The target is an SCP2 domain-containing protein from an unclassified Streptomyces. The site on it combines largely hydrophobic helical residues, a loop glycine and a stretch of beta strand, and the binder was a nanobody.

Target sequence: MRLLSEEWLAERLRLGSALPVVPGATAVVQHEVHGDAGPARYFDDIREGRLTDSRLGVHPTPHAVIRYQRSVELAMLCGEIDAVSGVISGRITVEGDLNRLLPLVSVLQTPAAIEVLRQLNAVTSD

Starting nanobody: QVQLVESGGGLVQAGGSLRLSCGASGTITFVLIMGWYRQASGKQRELVASILKDGYAYYADSVKGRFTISRDNAKNTVYLQMNSLKPEDTAVYYCKASIVTGGYLRTYWGQGTQVTVSS

Folding the sequences together gives this model.
């Protein structure tokens, strides 16, 4: 599956919909992924730690926006960077509602979320 | 409204030192991350160093051992001590901060300060 294609997002959604419940981890997150062909945009609708929708495009009312280069998406899939290390090193920029963002850190640190990335990486082509 | 103001840039000979500072002003609950980026002519902007509210610092490999980042949380100010400067350090240096105001995290950039290192 090509990175950031509709097919890739559909598989990502399928895997992420099976994550364990994390109470209060509810947010719409807009992604802006920059590359040679300009920015690719997709959003995640996360409810109680589970991905309930994820599509290409711009959500009209996101709770948060995260911005990074295409190479960072690939690095996160293969485990070279996690989200926290990406933010600290400035490779990932985050803006948004702090009360919505903080519970998402708990989701990202679960073994199930790490396994979603591994499974998705196995089917991703750049 | 939040503003970042850089100072301390200038012209210096190779081997010399400069100290940059950047103050955040306005309505601020707290400053989560402050850092310095630089952009040399014809190049992409790159991270130099960043520092968390708790004092944890990250450095680009090209500046480790020569540059030191620090912050004064009471003044919402970040400092970059640049020692053993080289001509390749010549760039516009930008302050960047991730700041919480009214429960919302936003990113702010300064206007930049020029650092020129002559050989």
């Amino acid at each position: 599956m090509r990175l950031l294609s509709e097919e890739w997002l559909a598989e990502r959604l399928r895997l992420g919909s099976a994550l364990p419940v994390v109470p209060g981890a509810t947010a719409v997150v807009q992604h802006e992924v920059h590359g040679d062909a300009g920015p690719a945009r997709y959003f995640d609708d996360i409810r109680e730690g589970r991905l309930t929708d994820s599509r290409l495009g711009v959500h009209p009312t996101p709770h948060a926006v995260i911005r990074y280069q295409r190479s960072v998406e690939l690095a996160m899939l293969c485990g070279e960077i996690d989200a926290v290390s990406g933010v600290i090193s400035g490779r990932i920029t985050v803006e948004g509602d702090l009360n919505r963002l903080l519970p998402l850190v708990s989701v990202l640190q679960t073994p199930a979320a790490i396994e979603v990335l591994r499974q998705l990486n196995a089917v991703t082509s750049d | 409204q939040v503003q970042l103001v850089e100072s301390g840039g200038g012209l210096v000979q190779a081997g010399g030192s400069l100290r940059l500072s950047c103050g955040a002003s306005g309505t601020i609950t707290f400053v989560l991350i402050m850092g310095w980026y630089r952009q040399a002519s014809g190049k992409q902007r790159e991270l130099v160093a960043s520092i968390l509210k708790d004092g944890y610092a990250y450095y680009a490999d090209s500046v480790k051992g020569r540059f030191t980042i620090s912050r004064d949380n009471a003044k919402n100010t970040v400092y970059l001590q640049m020692n053993s400067l080289k001509p390749e350090d010549t760039a516009v240096y930008y302050c960047k901060a991730s700041i919480v105001t009214g429960g919302y995290l936003r990113t702010y950039w300064g206007q930049g300060t020029q650092v020129t290192v002559s050989s």

Residues are numbered sequentially along each chain, without an antibody numbering scheme. All structures and outcomes here are computed predictions, and none was checked by experiment.

At the start, the nanobody's CDR1, CDR2 and framework met the target's helical Val87, Ile88 and Ser89, while CDR3 ran along the target from Thr93 to Leu98. Each step made substitutions in the best design so far, called the parent.

Step 1 tried T107Y in CDR3, where threonine rested against the target's Thr93 and Glu95 and made a backbone hydrogen bond to the latter. The variant scored about level with the parent and was not kept. Tyrosine touched both residues without the hydrogen bond, suggesting that the bond was dispensable.

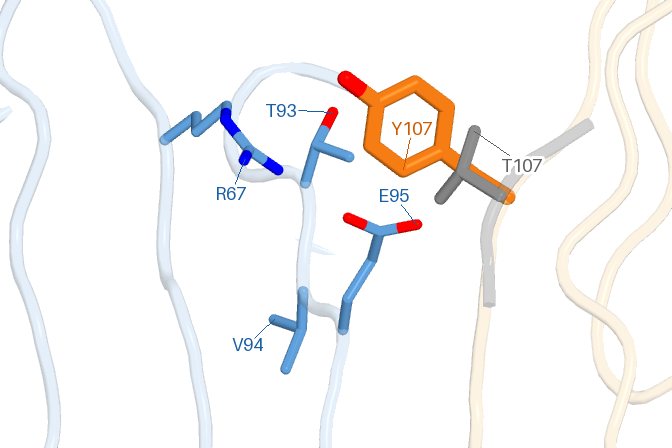
T107Y, with the old side chain in gray, the new one in orange, and target residues Arg67, Thr93, Val94 and Glu95 in blue. Here and below, any dashes link polar atoms that lie close in one sampled model; the text follows the consensus of the predictions, so the two can differ.

Step 2, T107R, replaced the same strand-facing threonine with arginine. It scored far below the parent. The nanobody could no longer be placed reliably, and since bulky tyrosine had been tolerated, positive charge is a likelier cause than size.

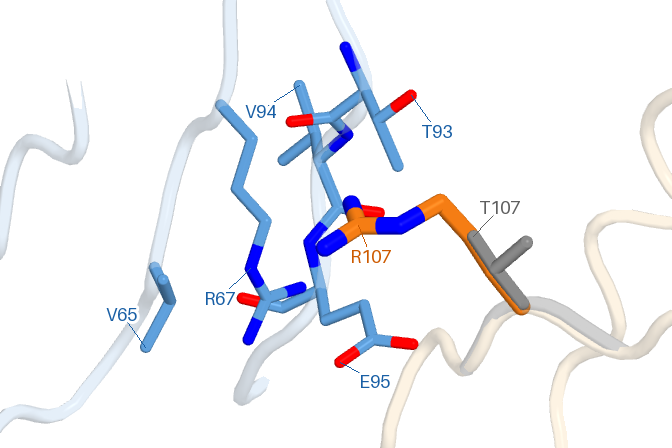
T107R laid onto the parent's pose, near target residues Arg67, Thr93 and Glu95.

In step 3, Y104N changed a CDR3 tyrosine that lay over the target's Gly96 and Asp97. This was predicted to weaken binding. Asparagine only grazed those residues and Leu98, probably because a small amide cannot cover the strand as a flat ring does.

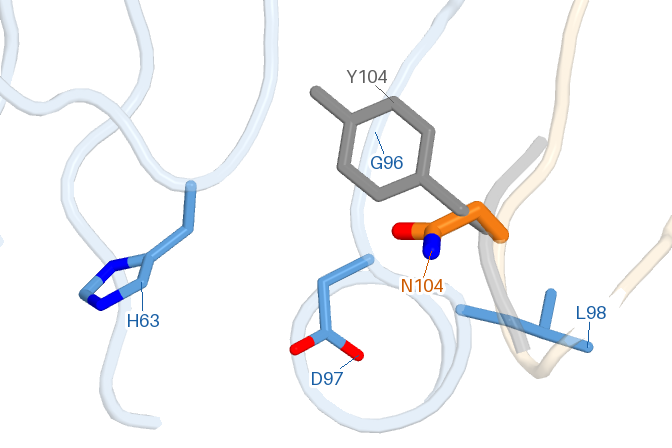
Y104N beside the target's Gly96, Asp97 and Leu98.

Step 4, F30L+Y104K, swapped that tyrosine for lysine and changed a CDR1 phenylalanine that brushed the target's Leu98. The pair scored far below the parent, and no dependable complex emerged. Losing the tyrosine ring is a plausible cause, but the two substitutions were not separated.

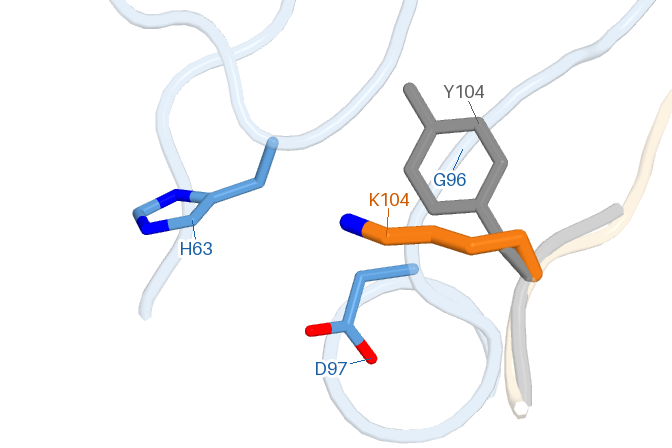
Y104K with the target's His63, Gly96 and Asp97.

Step 5 made L32F at a CDR1 leucine with no consistent target contact. It was predicted to strengthen binding and became the parent. Phenylalanine lightly touched the target's Val87, and the nanobody's neighboring Ile33 gained contact with the target's Ile88. The larger ring may have settled CDR1 against the helix.

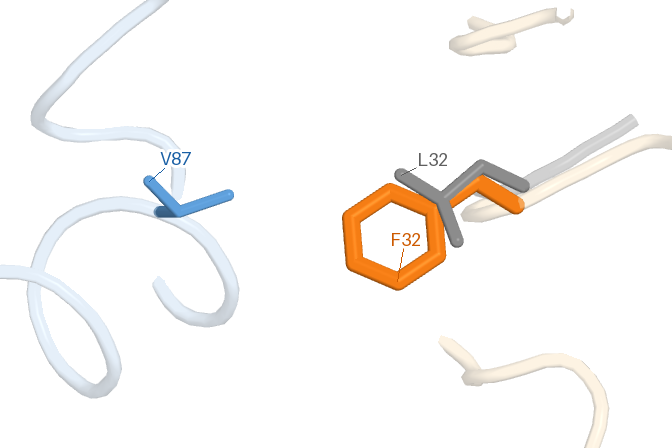
L32F near the target's Val87.

Step 6, S50V, altered a CDR2 serine that hydrogen-bonded to the backbone of the target's Ile88. The design scored far below the parent and had no trustworthy binding geometry. Valine lacks the hydroxyl and adds bulk, either of which could matter so close to the target's backbone.

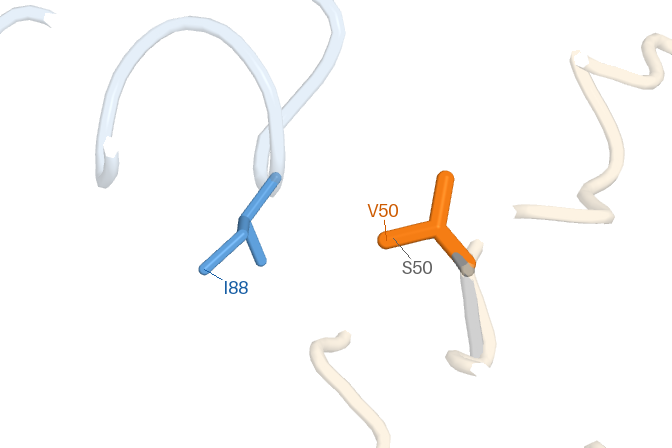
S50V next to the target's Ile88.

In step 7, Y104G removed the side chain covering the target's Gly96 and Asp97. Predicted binding weakened sharply, leaving the nanobody's position uncertain. This again points to a need for the ring, and glycine may also have loosened CDR3.

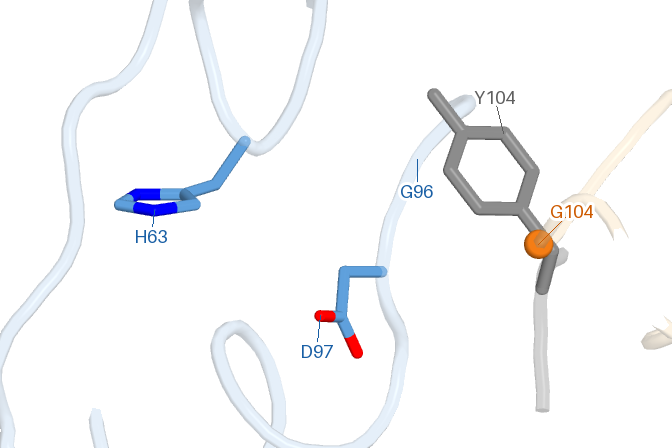
Y104G alongside target residues His63, Gly96 and Asp97.

Step 8 tried T107S, trimming a methyl group from the threonine that touched the target's Glu95. It scored much like the parent, which stayed. Serine preserved the backbone hydrogen bond but not the packing, and the nanobody's Ile33 lost the target's Ile88, apparently at little cost.

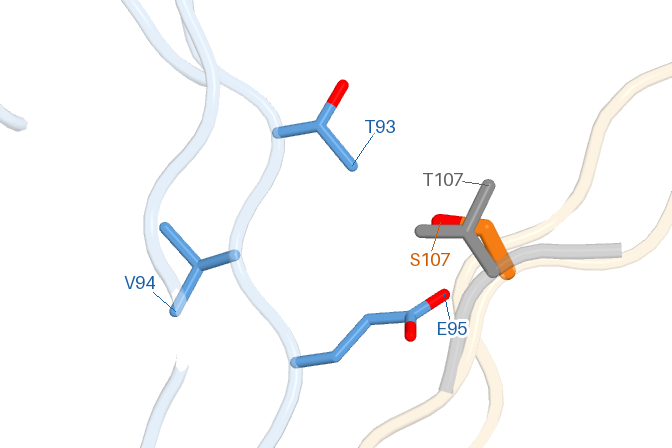
T107S by the target's Thr93, Val94 and Glu95.

Step 9 was G103S, at a CDR3 glycine whose backbone hydrogen-bonded to that of the target's Leu98. Predicted binding was essentially unchanged, and glycine was retained. The bond survived, as might be expected of an interaction that uses no side chain.

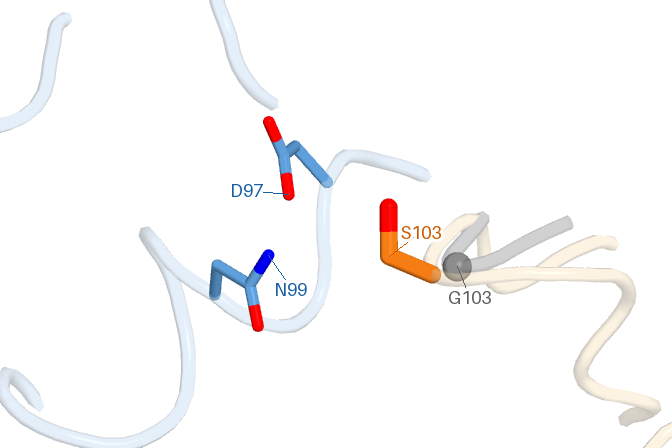
G103S near the target's Asp97 and Asn99.

Step 10, S50F+G103Y, put aromatic rings at the positions bonded to the backbone of the target's Ile88 and Leu98. It scored far below the parent, with no credible placement on the target. Crowding at position 50 would fit the valine result, though the new tyrosine could also be responsible.

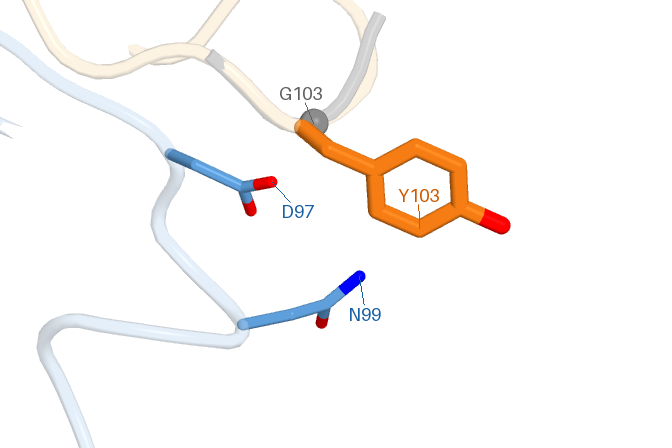
G103Y with target residues Asp97 and Asn99.

In step 11, S50I+R106N changed that serine again, along with a CDR3 arginine that skimmed the target's Glu95. The pair was predicted to weaken binding greatly, and the complex was poorly defined. Another large, nonpolar residue at position 50 is the natural suspect, but the share of R106N is unknown.

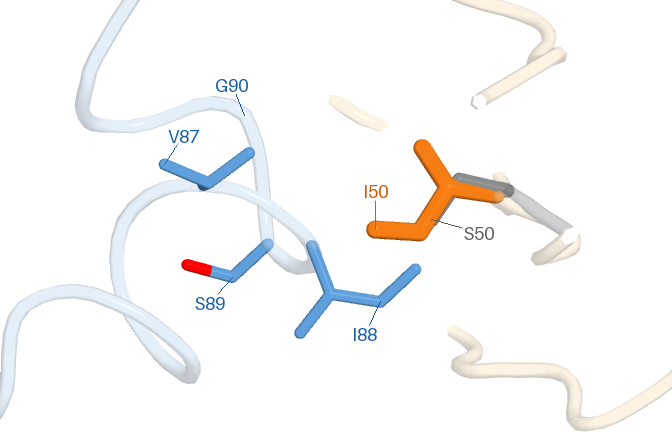
S50I laid onto the parent's pose, beside the target's Val87, Ile88, Ser89 and Gly90.

Step 12 made I33Y in CDR1, where isoleucine sat against the target's Val87 and Ile88. It scored on a par with the parent and was set aside. Tyrosine held both contacts, and the nanobody's Tyr58 also reached Ile88, so there seemed to be room for a ring but no reward.

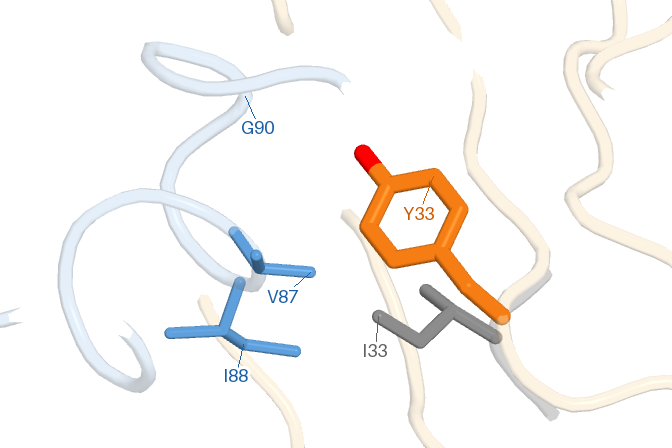
I33Y by the target's Val87, Ile88 and Gly90.

Step 13, V100I, added a carbon to the CDR3 valine that leaned on the target's Leu98. It scored far below the parent. Isoleucine still met Leu98, but elsewhere the nanobody's Leu47 left the target's Ser89, while contacts grew with the target's Val87, Gly90 and Val94. The extra bulk may have shifted the fit, though the contacts do not explain so large a drop.

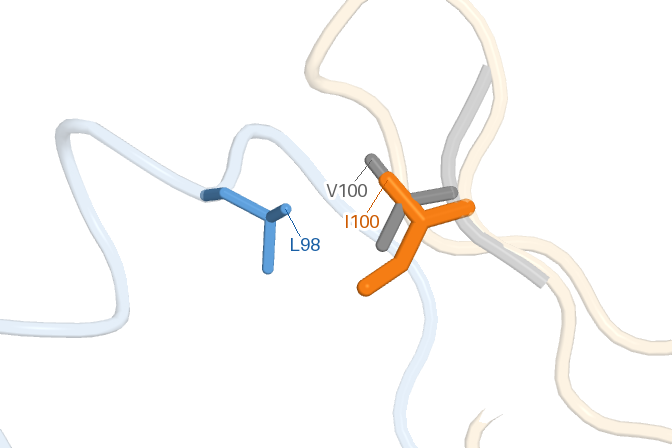
V100I against the target's Leu98.

Step 14 combined two CDR1 substitutions, T29D+I33L. The threonine had no regular partner on the target, while the isoleucine contacted Val87 and Ile88. The pair scored above the parent and was carried forward. Asp29 made no steady contact either, Leu33 touched the helix only lightly, and the nanobody's Tyr58 gained the target's Ile88. Better seating of CDR2 is possible, but neither substitution can be credited alone.

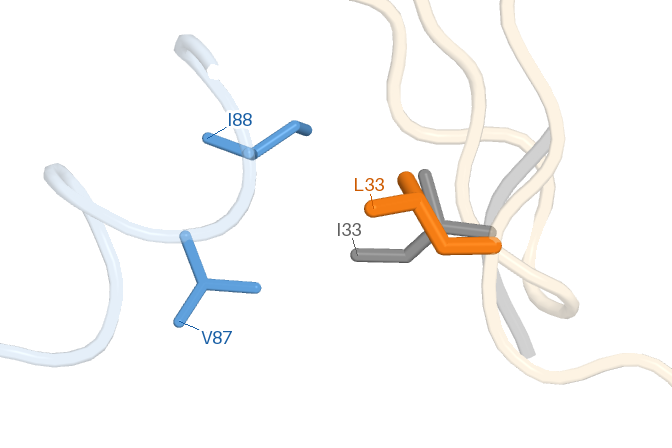
I33L beside the target's Val87 and Ile88.

In step 15, Y58D replaced the CDR2 tyrosine now spanning the target's Ile88 and Ser89. It was predicted to weaken binding substantially. Aspartate kept only Ser89, and gains elsewhere at the target's Val87 and Gly90 did not compensate. A short, charged side chain is presumably poor cover for hydrophobic Ile88.

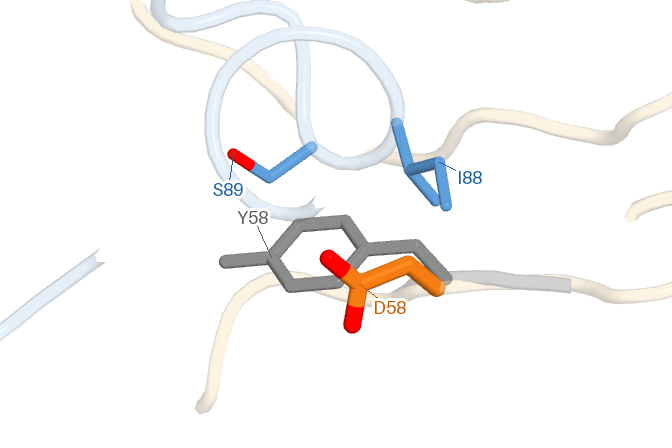
Y58D with the target's Ile88 and Ser89.

Step 16, S50T+L105F, changed the serine bonded to the target's Ile88 and a CDR3 leucine paired backbone to backbone with the target's Gly96. It scored far below the parent. Both bonds persisted, and new contacts included phenylalanine against the target's Val94. However, the nanobody's Tyr56, Lys96 and Tyr104 lost their respective contacts with the target's Ile88, Thr93 and Asp97. Either larger side chain might have nudged the interface out of alignment.

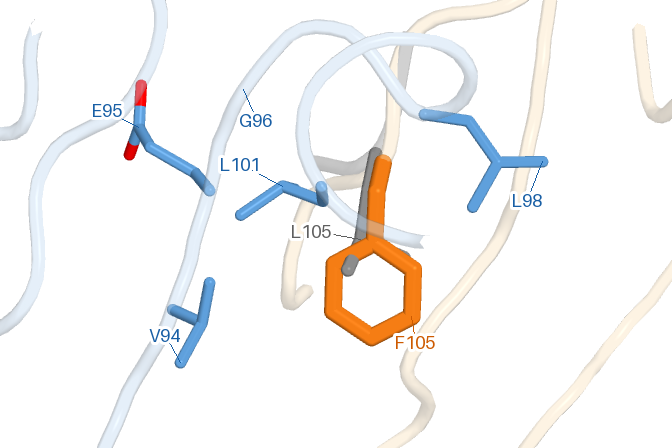
L105F among target residues Val94, Gly96, Leu98 and Leu101.

Step 17 tried T107D at the threonine that touched and hydrogen-bonded to the target's Glu95. It was predicted to strengthen binding and became the parent. Aspartate only brushed the target's Thr93 and Val94. The nanobody's Tyr104 gained a hydrogen bond to Glu95, while its Lys96 lost the one to Thr93. With neutral replacements tolerated and arginine strongly disfavored, a preference for negative charge is a reasonable inference. The target's nearby Arg67 might explain it, although no salt bridge appeared.

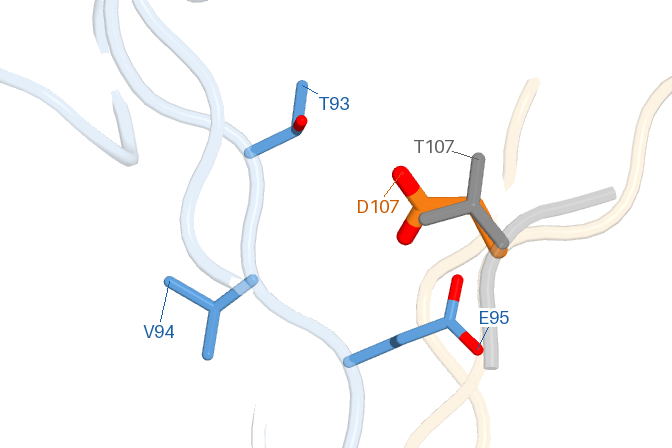
T107D near the target's Thr93, Val94 and Glu95.

Step 18, L33V+Y56K, changed the leucine lightly touching the target's Val87 and Ile88, and a CDR2 tyrosine resting on Ile88. It scored far below the parent. Valine grazed only Val87, while lysine still reached Ile88. Trading a ring for a charge beside that hydrophobic residue may have been costly, but the shorter valine could have contributed.

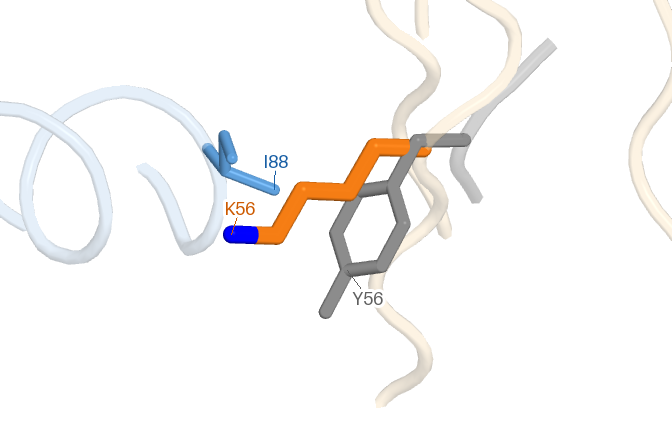
Y56K next to the target's Ile88.

The best design was therefore the one from step 17. It carried T29D+L32F+I33L+T107D, scored far above the starting nanobody and had a confidently predicted interface.

Final nanobody: QVQLVESGGGLVQAGGSLRLSCGASGTIDFVFLMGWYRQASGKQRELVASILKDGYAYYADSVKGRFTISRDNAKNTVYLQMNSLKPEDTAVYYCKASIVTGGYLRDYWGQGTQVTVSS

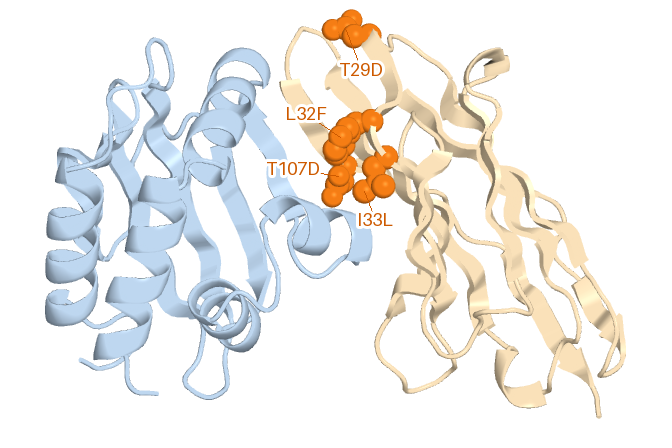
The final complex, with the target in pale blue, the nanobody in pale orange and the side chains that differ from the start as orange spheres.

The predictions favor a binder that covers the helix and pairs with the strand. At the helix, the nanobody's Leu47, Leu52, Tyr56 and Tyr58 supply hydrophobic and aromatic cover for the target's Ile88 and Ser89, while its small Ser50 bonds to the Ile88 backbone. Along the strand, the nanobody's Gly103 and Leu105 make backbone hydrogen bonds to the target's Leu98 and Gly96, and its aromatic Tyr104 covers Gly96 and bonds to Glu95. The nanobody's Phe30 and compact Val100 lie against the target's Leu98.

The predicted gains came at the margins of this core, with phenylalanine at nanobody position 32, aspartate at 107, and Asp29 together with Leu33. The predictions argue against removing the ring at 104, enlarging Val100 even to isoleucine, or placing aspartate at 58 or arginine at 107. They also favor leaving Ser50 and Tyr56 alone, although apart from S50V that evidence comes from paired substitutions.